User: The target is an NlpC/P60 domain-containing protein.

Target sequence: MLRKTIILLLFFAITACGPGKKRRTYSKTRTVTVEGSNTDTSPKPKSKKEGRKNAKANRIISTALTYSGTRYKYGGTTKKGMDCSGLVYVSLKENDIMFPRTSYQMALEGEKIQIARVEKGDLLFFKTSKTGKRINHVGLVVDVKGNDIKFIHATTSRGVLVSSLREGYWNSAFVKAMRIL

Starting antibody Fv, heavy chain (HC) and light chain (LC), each numbered sequentially: VH: DVQLQESGPSLVKPSQTLSLTCSVTGDSSIPGASSWIRKFPGNRLEYMGYVADDDDKHYNPSLKSRISITRDTSKNQYYLDLNSVTTEDTATYYCANGRLGYWGQGTLVTVSA VL: DIVLTQSPATLSVTPGNSVSLSCRASQSIDEYLHWYQQKSHESPRLLIKYASTRLSGIPSRFRGRGRGTRFRLSINSVETEDFGMYFCQQGLTGNYTFGGGTKLEIK

Predicted complex (target, then binder):
Amino acid sequence: MLRKTIILLLFFAITACGPGKKRRTYSKTRTVTVEGSNTDTSPKPKSKKEGRKNAKANRIISTALTYSGTRYKYGGTTKKGMDCSGLVYVSLKENDIMFPRTSYQMALEGEKIQIARVEKGDLLFFKTSKTGKRINHVGLVVDVKGNDIKFIHATTSRGVLVSSLREGYWNSAFVKAMRIL
Amino acid sequence: DVQLQESGPSLVKPSQTLSLTCSVTGDSSIPGASSWIRKFPGNRLEYMGYVADDDDKHYNPSLKSRISITRDTSKNQYYLDLNSVTTEDTATYYCANGRLGYWGQGTLVTVSA
Amino acid sequence: DIVLTQSPATLSVTPGNSVSLSCRASQSIDEYLHWYQQKSHESPRLLIKYASTRLSGIPSRFRGRGRGTRFRLSINSVETEDFGMYFCQQGLTGNYTFGGGTKLEIK
């Protein structure tokens, strides 16, 4: 039986990162149990290609985390202020990966990933405006523990922080996940 | 890998609607968007527009009044409709993913009486 | 619209020699320029994205560089399979535009 319980909460924002405050519980039938989330599920490195991919994702995540607490600033890409796509843009650029500057163009990159298969380094895209048609918010997945997906993003109210996709607001606003690495 | 294949008529009369289908096949990936591009005689390429998997759309302003790009997710298909064609719409039509990383083989469409 | 001007229109080369293809943008597009190859009876193939990033499987003899309004695609030691059309494309705006192309042909 196919079940679709994705709840999208859309806030319109003039910036790529909508002002969002309301928490929402993410309702999903896709349940993923992940043991040993800080390490590979295998004690040995996977293929050489998989090992390089994991290391790259970890470097990008590490870069993004150095911006934790940075205040929100439309168009910003520095510790003096940044927006949601600015955080992702600079985290990739500092790791030698060029990427589009706006959330909706970022969403055209890579391949769509089902929520149950989301991994560290994937991007999460959101529509925080009820009346807007376009993706306007993005976050970088930093951790996956079971079905709890955590992502770093820049918010207008709290700056750069880690949130959970289980939060009702972000769960409802969620549109899709994309893999770019 | 993702594969794209164009299908539709090879000959269309002036004033009619050109309708093409892009079929997407492959093991794993759903592209974030699907695009249409055409190549005129003389090797000029023109980007026509895209539809994204969340129904975000863009049309080239030069075609905006005549073009429609749509999708059917259940069939993994994307569609191009170009209204009121003239002989100047004779071209090879390609579908591609949203960032133009992979392309179909192309289909030549001739607009002639 | 952002106009891309490619030069030369045709470049004749003996295999083994090196070439450089030019693409100029009518306004700054930062690094949002991409290069395509199209051989006879084939679809365009993306070679280089974001001015300088080769796609997987593209030989290292292909090198892209540039920023702003001036971009180049270099091919060191051209091989017989390299002959065909080369197009640049800007991806800064959602209304993508292409250059007029450079034909690389055997001398």
């Amino acid at each position: 039986m196919l079940r679709k319980t994705i709840i999208l909460l859309l806030f319109f924002a003039i910036t790529a990162c909508g002002p969002g405050k309301k928490r929402r519980t993410y309702s999903k039938t896709r349940t993923v149990t992940v043991e040993g989330s800080n390490t590979d599920t295998s004690p040995k490195p996977k293929s050489k290609k998989e090992g390089r991919k994991n290391a790259k994702a970890n470097r990008i995540i590490s870069t993004a985390l150095t911006y934790s607490g940075t205040r929100y600033k439309y168009g910003g890409t520095t510790k003096k202020g940044m927006d949601c796509s600015g955080l992702v843009y600079v985290s990739l650029k500092e790791n030698d990966i060029m990427f589009p500057r706006t959330s909706y163009q970022m969403a055209l990159e890579g391949e769509k990933i089902q929520i149950a298969r989301v991994e560290k380094g994937d991007l999460l895209f959101f529509k925080t405006s009820k009346t807007g048609k376009r993706i306007n918010h993005v976050g970088l997945v930093v951790d996956v523990k079971g079905n709890d997906i955590k992502f770093i993003h820049a918010t207008t109210s709290r700056g750069v922080l880690v949130s959970s996709l289980r939060e009702g607001y972000w769960n409802s606003a969620f549109v899709k996940a994309m893999r770019i690495l | 890998d993702v594969q794209l294949q164009e299908s539709g008529p090879s000959l269309v009369k002036p004033s009619q609607t050109l309708s093409l289908t892009c079929s997407v096949t492959g093991d794993s990936s759903i592209p974030g968007a699907s695009s249409w591009i055409r190549k005129f005689p003389g090797n000029r390429l023109e980007y026509m527009g895209y539809v994204a998997d969340d129904d975000d759309k863009h049309y080239n302003p030069s075609l905006k009044s005549r073009i429609s790009i749509t999708r059917d997710t259940s069939k993994n298909q994307y569609y191009l409709d170009l209204n009121s064609v003239t002989t100047e719409d004779t071209a090879t039509y390609y579908c591609a993913n949203g960032r133009l990383g992979y392309w179909g083989q192309g289909t030549l469409v001739t607009v002639s009486a | 619209d952002i106009v891309l001007t490619q030069s030369p229109a045709t470049l004749s080369v003996t295999p083994g020699n090196s070439v450089s293809l030019s693409c100029r943008a009518s306004q700054s597009i930062d690094e949002y320029l991409h290069w395509y190859q199209q051989k006879s009876h084939e679809s365009p193939r993306l070679l280089i994205k974001y001015a300088s990033t080769r796609l997987s499987g593209i030989p290292s003899r292909f090198r892209g560089r540039g920023r702003g309004t001036r971009f180049r695609l270099s091919i060191n030691s051209v091989e017989t399979e390299d002959f065909g059309m080369y197009f640049c494309q800007q991806g800064l705006t959602g209304n993508y535009t292409f250059g007029g192309g450079t034909k690389l042909e055997i001398k």

Model: All the structures here are computed, and each change's effect is inferred from a predicted interface rather than measured.

User: What happens with HC Tyr50→Trp, Asp53→Ser and Asp54→Asn, all in CDR-H2?

Model: This mutant is predicted to destabilize the complex severely. Originally, HC Tyr50 rests against target Leu108, HC Asp53 forms salt bridges with target Lys112 and Lys176, and HC Asp54 pairs with target Lys127. The mutant cannot be placed reliably. Losing acids that face lysines is a plausible cause, though the bulkier tryptophan may contribute.

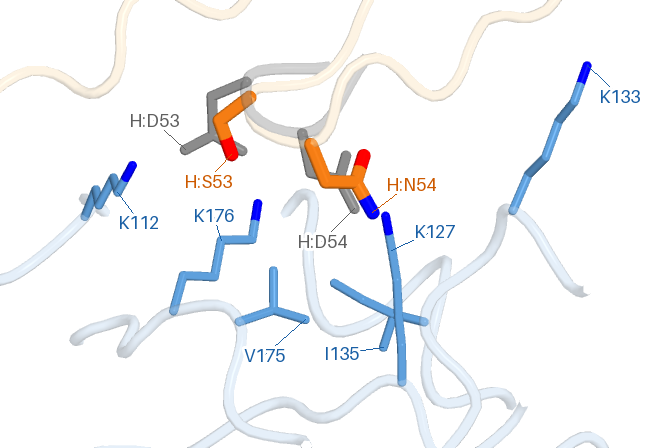
HC Asp53→Ser and Asp54→Asn overlaid on the starting pose near target Lys112, Lys127 and Lys176, with old side chains gray, new ones orange and target residues blue. The close-ups each come from a single predicted structure, whose polar contacts are dashed; only those that persist from model to model count as bonds in the text.

User: And HC Asp54→Ser alone?

Model: It is expected to hurt badly, so the starting design remains the running best. Serine cannot replace the salt bridge to target Lys127, and again no dependable pose emerges. This suggests that the carboxylate is an anchor.

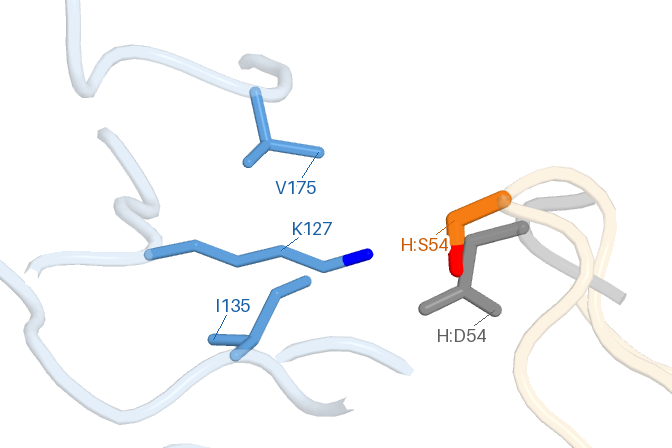
HC Asp54→Ser beside target Lys127, Ile135 and Val175.

User: What about HC Ser29→Glu in CDR-H1?

Model: The change is predicted to be beneficial, and the mutant becomes the running best. The serine lies against target Glu111 and hydrogen-bonds to it, whereas the glutamate only grazes target Lys112. An acid may suit that lysine's neighborhood, but the contacts don't clearly explain the gain.

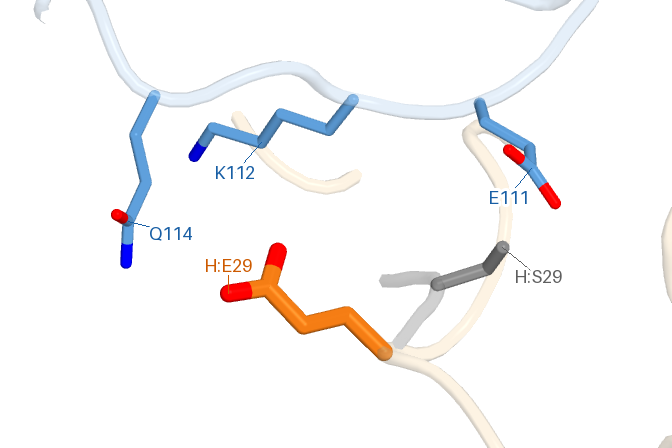
HC Ser29→Glu with target Glu111, Lys112 and Gln114.

User: How does LC Thr93→Asp in CDR-L3 fare?

Model: It is predicted to be neutral and is not kept. Either residue just brushes target Gln105, so the new charge has no partner. Elsewhere, a backbone hydrogen bond appears between HC Gly32 and target Gly110, while one from HC Lys57 to target Arg134 disappears.

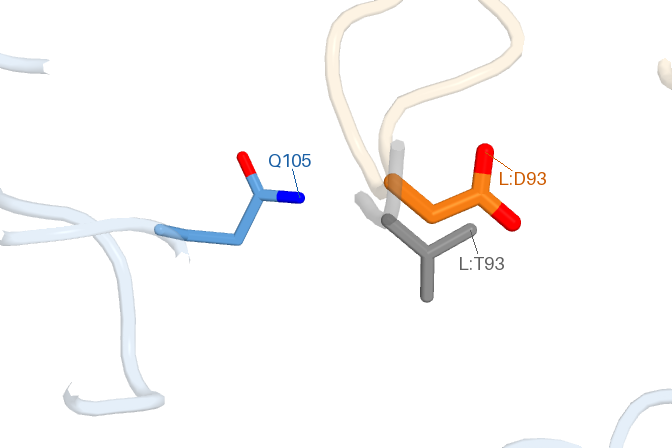
LC Thr93→Asp near target Gln105.

User: What does HC Arg99→Ser do in CDR-H3?

Model: This one is expected to hurt, and arginine stays. It lies along target Leu108 and Glu109 and forms a salt bridge with the latter. Serine still touches Glu109 and makes a backbone hydrogen bond with Leu108, while LC Lys49 picks up the salt bridge. Apparently that is incomplete compensation for the long, charged side chain.

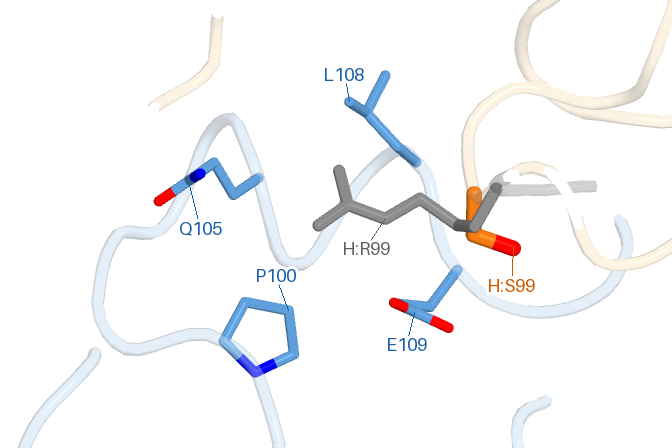
HC Arg99→Ser among target Pro100, Gln105, Leu108 and Glu109.

User: Suppose HC Ile30→Lys is combined with LC Leu92→Lys and Gly94→Glu.

Model: Together they are predicted to stabilize the complex, giving a new running best. In CDR-H1, Lys30 makes a backbone hydrogen bond with target Lys112, where the isoleucine had no consistent contact in the previous running best. In CDR-L3, Lys92 comes just within reach of target Gln105, and Glu94 forms a salt bridge with target Arg134, which glycine cannot do. HC Tyr50 also gains a hydrogen bond to Arg134. Engaging that arginine is an appealing explanation, but no single change can be credited.

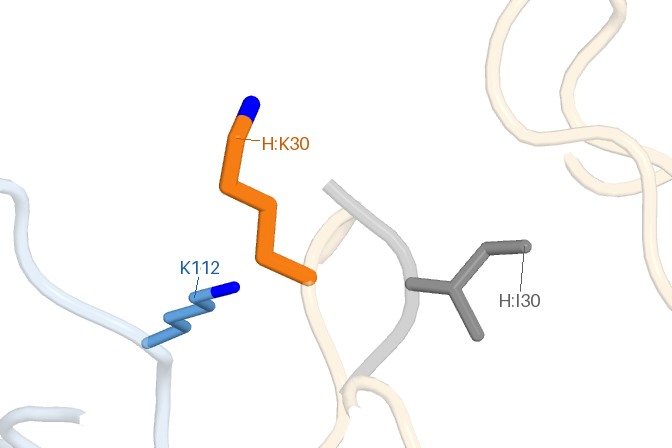
HC Ile30→Lys next to target Lys112.

User: And HC Arg99→Ser on this new background?

Model: Here the prediction is neutral, and it is not adopted. Serine gives up the salt bridge to target Glu109 but stays against that residue, and the backbone of LC Gly91 gains a hydrogen bond to target Gln105. The arginine's value seems to depend on the surrounding interface.

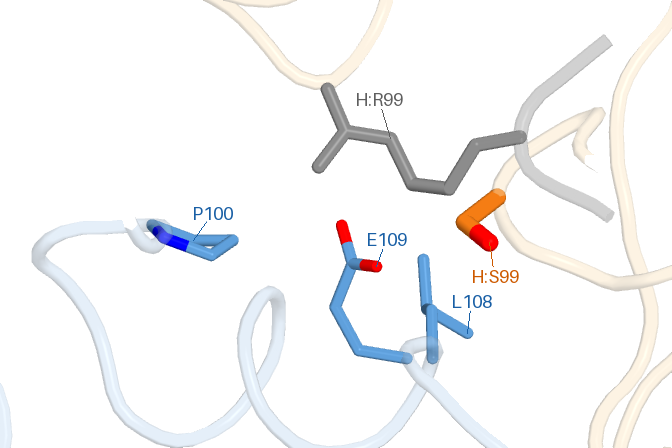
HC Arg99→Ser with target Pro100, Leu108 and Glu109.

User: What about HC Ser28→Tyr and Lys57→His with LC Tyr50→Val?

Model: The combination is predicted to be strongly deleterious and is dropped. Beforehand, HC Ser28 has no regular partner, the backbone of HC Lys57 hydrogen-bonds to target Arg134, and LC Tyr50 in CDR-L2 covers target Met98 and Phe99. The mutant's position on the target is uncertain. Removing an aromatic ring from that hydrophobic patch could be costly, but the other changes may share the blame.

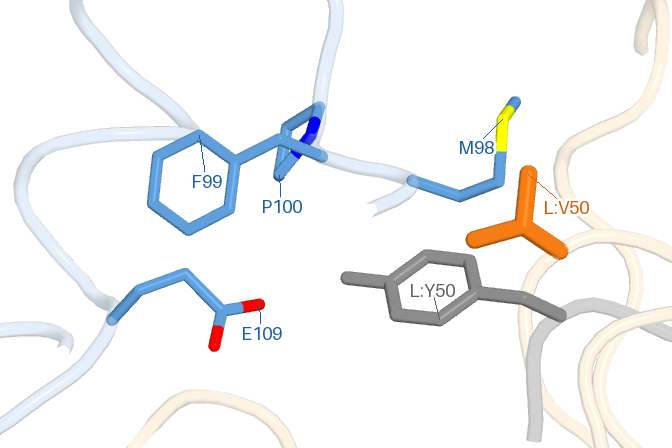
LC Tyr50→Val by target Met98, Phe99, Pro100 and Glu109.

User: How do HC Ser28→Ala, Ser34→Val and Ala52→Thr work out?

Model: They are expected to help, and all carry forward in the running best. Positions 28 and 34 in CDR-H1 make no lasting target contact before or after. In CDR-H2, Ala52 skims target Leu108, and threonine skims Lys176 as well. Such small differences don't account for the result, which might reflect better support for the loops.

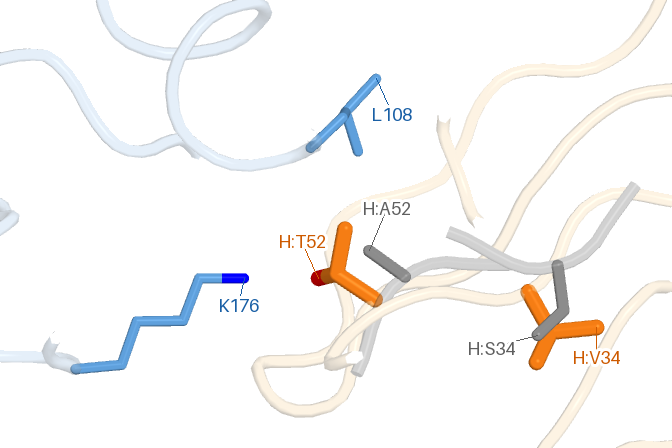
HC Ala52→Thr and Ser34→Val, with target Leu108 and Lys176.

User: And the nearby HC Pro31→Ile?

Model: A more stable complex is predicted, so this becomes the running best. Proline lightly touches target Gly110, Glu111 and Met178, and isoleucine makes only glancing contact with target Lys112. The larger shifts involve other residues. HC Glu29 leaves target Glu111 and Ile113, HC Lys30 settles against Glu111 in a salt bridge, and HC Asp53 gains a salt bridge to target Lys176. Releasing proline's backbone constraint may let CDR-H1 present a base to Glu111 in place of an acid.

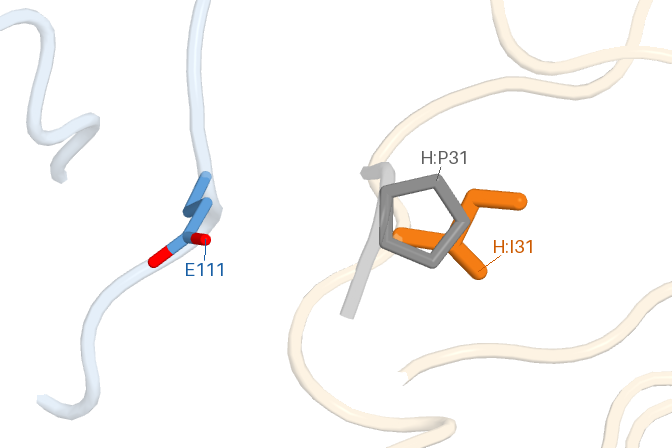
HC Pro31→Ile near target Glu111.

User: What follows from HC Lys30→Thr and Tyr50→His plus LC Tyr50→Thr?

Model: This set is predicted to be deleterious and is not kept. HC Thr30 retains the backbone bond to target Lys112 but loses the salt bridge to Glu111. HC His50 stays against target Leu108 without tyrosine's hydrogen bond to Arg134. LC Thr50 stays against target Met98 without the hydrogen bond to Glu109. Each shorter side chain preserves packing while giving up a polar interaction, and their separate costs are unknown.

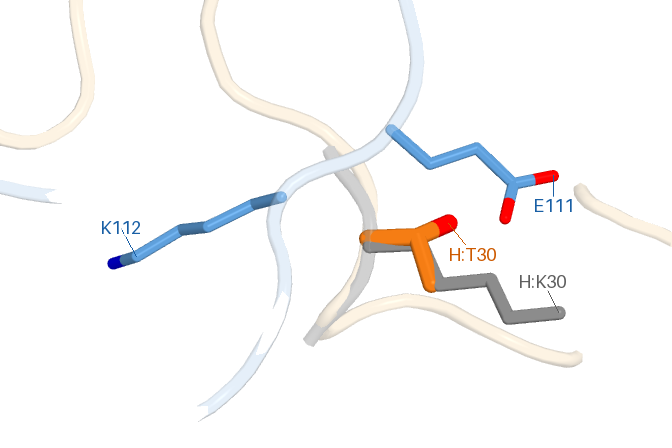
HC Lys30→Thr with target Glu111 and Lys112.

User: What about LC Tyr50→Ile by itself?

Model: It is expected to hurt, so tyrosine remains. Isoleucine sits against target Met98 and Phe99 but has no hydroxyl to bond with target Glu109. Hydrophobic contact alone appears insufficient here, which also fits the mutants carrying valine or threonine.

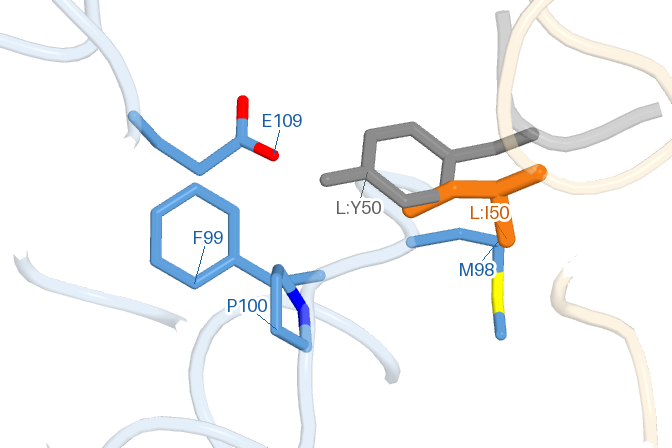
LC Tyr50→Ile among target Met98, Phe99, Pro100 and Glu109.

User: What does HC Thr52→Asp do?

Model: It is predicted to destabilize the complex, and threonine stays. Aspartate turns a faint contact with target Lys176 into a salt bridge, but HC Asp54 loses its own bridge to that lysine. HC Asp56 also leaves target Arg134 for Lys127 and the backbone of Ile135. The extra acid seems to compete with its neighbors and disturb their pairings.

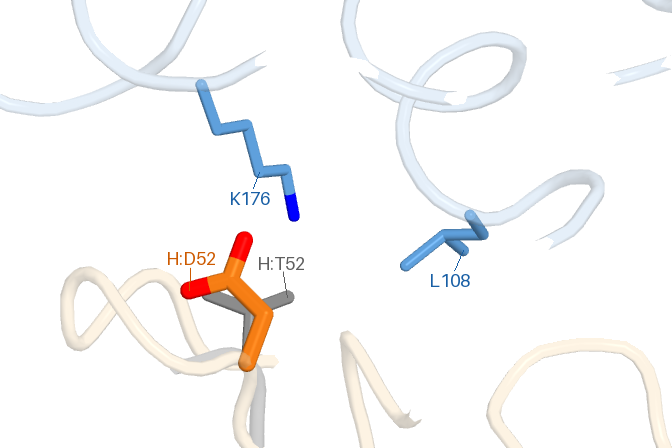
HC Thr52→Asp near target Leu108 and Lys176.

User: And HC Asp53→Tyr and Asp54→Trp with LC Lys92→Gln?

Model: These are expected to hurt greatly, and none is retained. HC Tyr53 still leans on target Lys112, and HC Trp54 contacts target Ala107, Ile135, Val175 and Lys176, but the aspartates' salt bridges to Lys112, Lys127 and Lys176 vanish. HC Asp56 shifts from target Arg134 to Lys127. On the LC, position 92 loses its backbone hydrogen bond to target Gln105, and framework Arg67 approaches the like-charged target Lys93. The changes can't be separated, but aromatic packing looks like a poor substitute for charge pairing here.

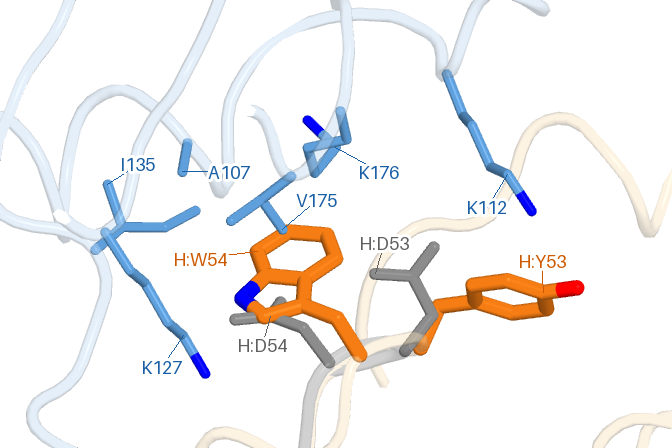
HC Asp53→Tyr and Asp54→Trp with target Lys112, Lys127, Ile135, Val175 and Lys176.

User: How about LC Gly91→Ser in CDR-L3?

Model: The predicted effect is neutral, leaving the running best unchanged. Both residues have only marginal contact with target Gln105, so the hydroxyl seems to fit without adding anything.

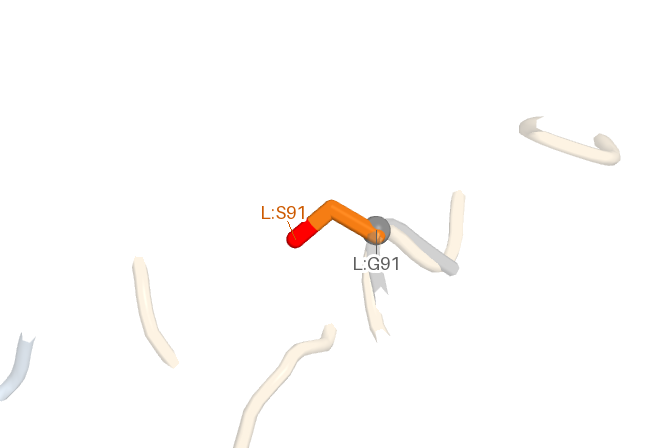
LC Gly91→Ser, with no target residue close enough to be drawn.

User: What happens with HC Thr52→Tyr and LC Thr93→Ser and Glu94→Thr?

Model: Marked destabilization is predicted, and the mutant is set aside. HC Tyr52 reaches much farther than threonine, contacting target Tyr104, Ala107 and Leu108 and hydrogen-bonding to the Tyr104 backbone. LC position 93 stays peripheral, while LC Thr94 rests on target Gln105 instead of pairing with Arg134. HC Tyr50 also loses its bond to Arg134, and HC Asp54 its bridge to target Lys176. The new packing probably fails to repay these polar losses, whichever change causes them.

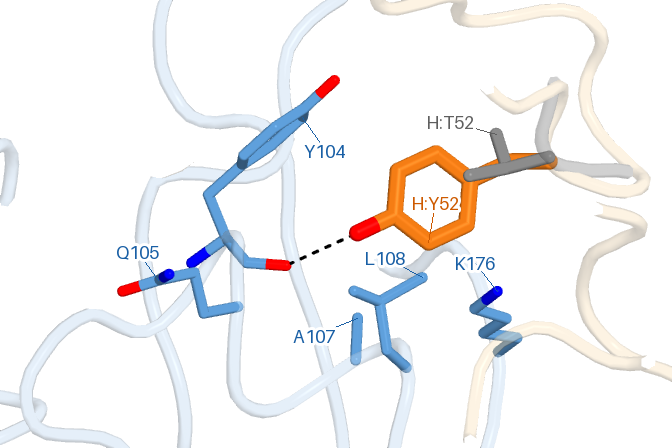
HC Thr52→Tyr among target Tyr104, Gln105, Ala107, Leu108 and Lys176.

User: And HC Gly32→Leu in CDR-H1?

Model: It is predicted to be highly deleterious, so glycine stays. Glycine hardly contacts target Lys176, while leucine nestles against target Leu108 and Met178. However, HC Lys30 loses its hold on target Glu111 and Lys112, and LC Arg67 nears target Lys93. The loop may need glycine's small size or backbone freedom to position Lys30.

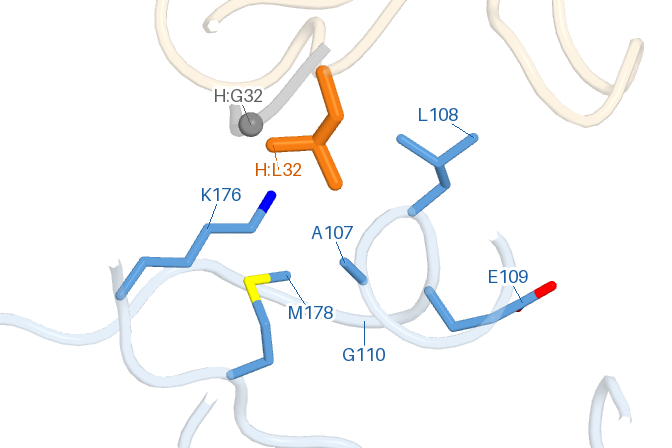
HC Gly32→Leu with target Leu108, Glu109, Gly110, Lys176 and Met178.

User: Which design comes out best overall?

Model: It carries HC Ser28→Ala, Ser29→Glu, Ile30→Lys, Pro31→Ile, Ser34→Val and Ala52→Thr, with LC Leu92→Lys and Gly94→Glu. Its interface is modelled with confidence, and it is predicted to form a far more stable complex than the starting design.

Its sequence is: VH: DVQLQESGPSLVKPSQTLSLTCSVTGDAEKIGAVSWIRKFPGNRLEYMGYVTDDDDKHYNPSLKSRISITRDTSKNQYYLDLNSVTTEDTATYYCANGRLGYWGQGTLVTVSA VL: DIVLTQSPATLSVTPGNSVSLSCRASQSIDEYLHWYQQKSHESPRLLIKYASTRLSGIPSRFRGRGRGTRFRLSINSVETEDFGMYFCQQGKTENYTFGGGTKLEIK

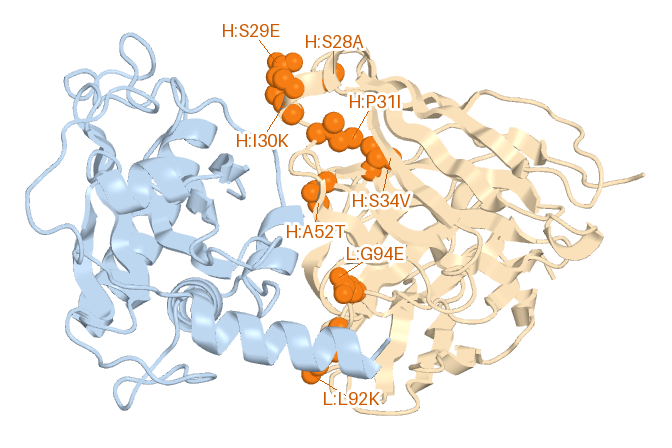
The whole final complex, with the target pale blue, the binder pale orange and side chains that differ from the start as orange spheres.

User: So what does this target want from a binder?

Model: The predictions favor acids facing its basic patch: HC Asp53 and Asp54 for target Lys112, Lys127 and Lys176, and HC Asp56 and LC Glu94 for target Arg134. Of these, only Asp54 is tested by a lone replacement. Opposite the target's acids they favor bases, with HC Lys30 at Glu111 and HC Arg99 at Glu109, although the arginine is dispensable in one background.

Tyrosines suit the places where hydrophobic and polar groups meet. LC Tyr50 spans target Met98 and Glu109, and HC Tyr50 spans target Leu108 and Arg134. LC Tyr32, never varied, covers target Met98, Phe99 and Pro100.

The predictions also favor isoleucine over proline at HC 31, glycine at HC 32 and a small, uncharged residue at HC 52, while LC 91 and 93 tolerate modest changes. They argue against removing the CDR-H2 aspartates, crowding them with another acid, shortening LC Tyr50, or adding bulk that gains packing at the expense of existing salt bridges.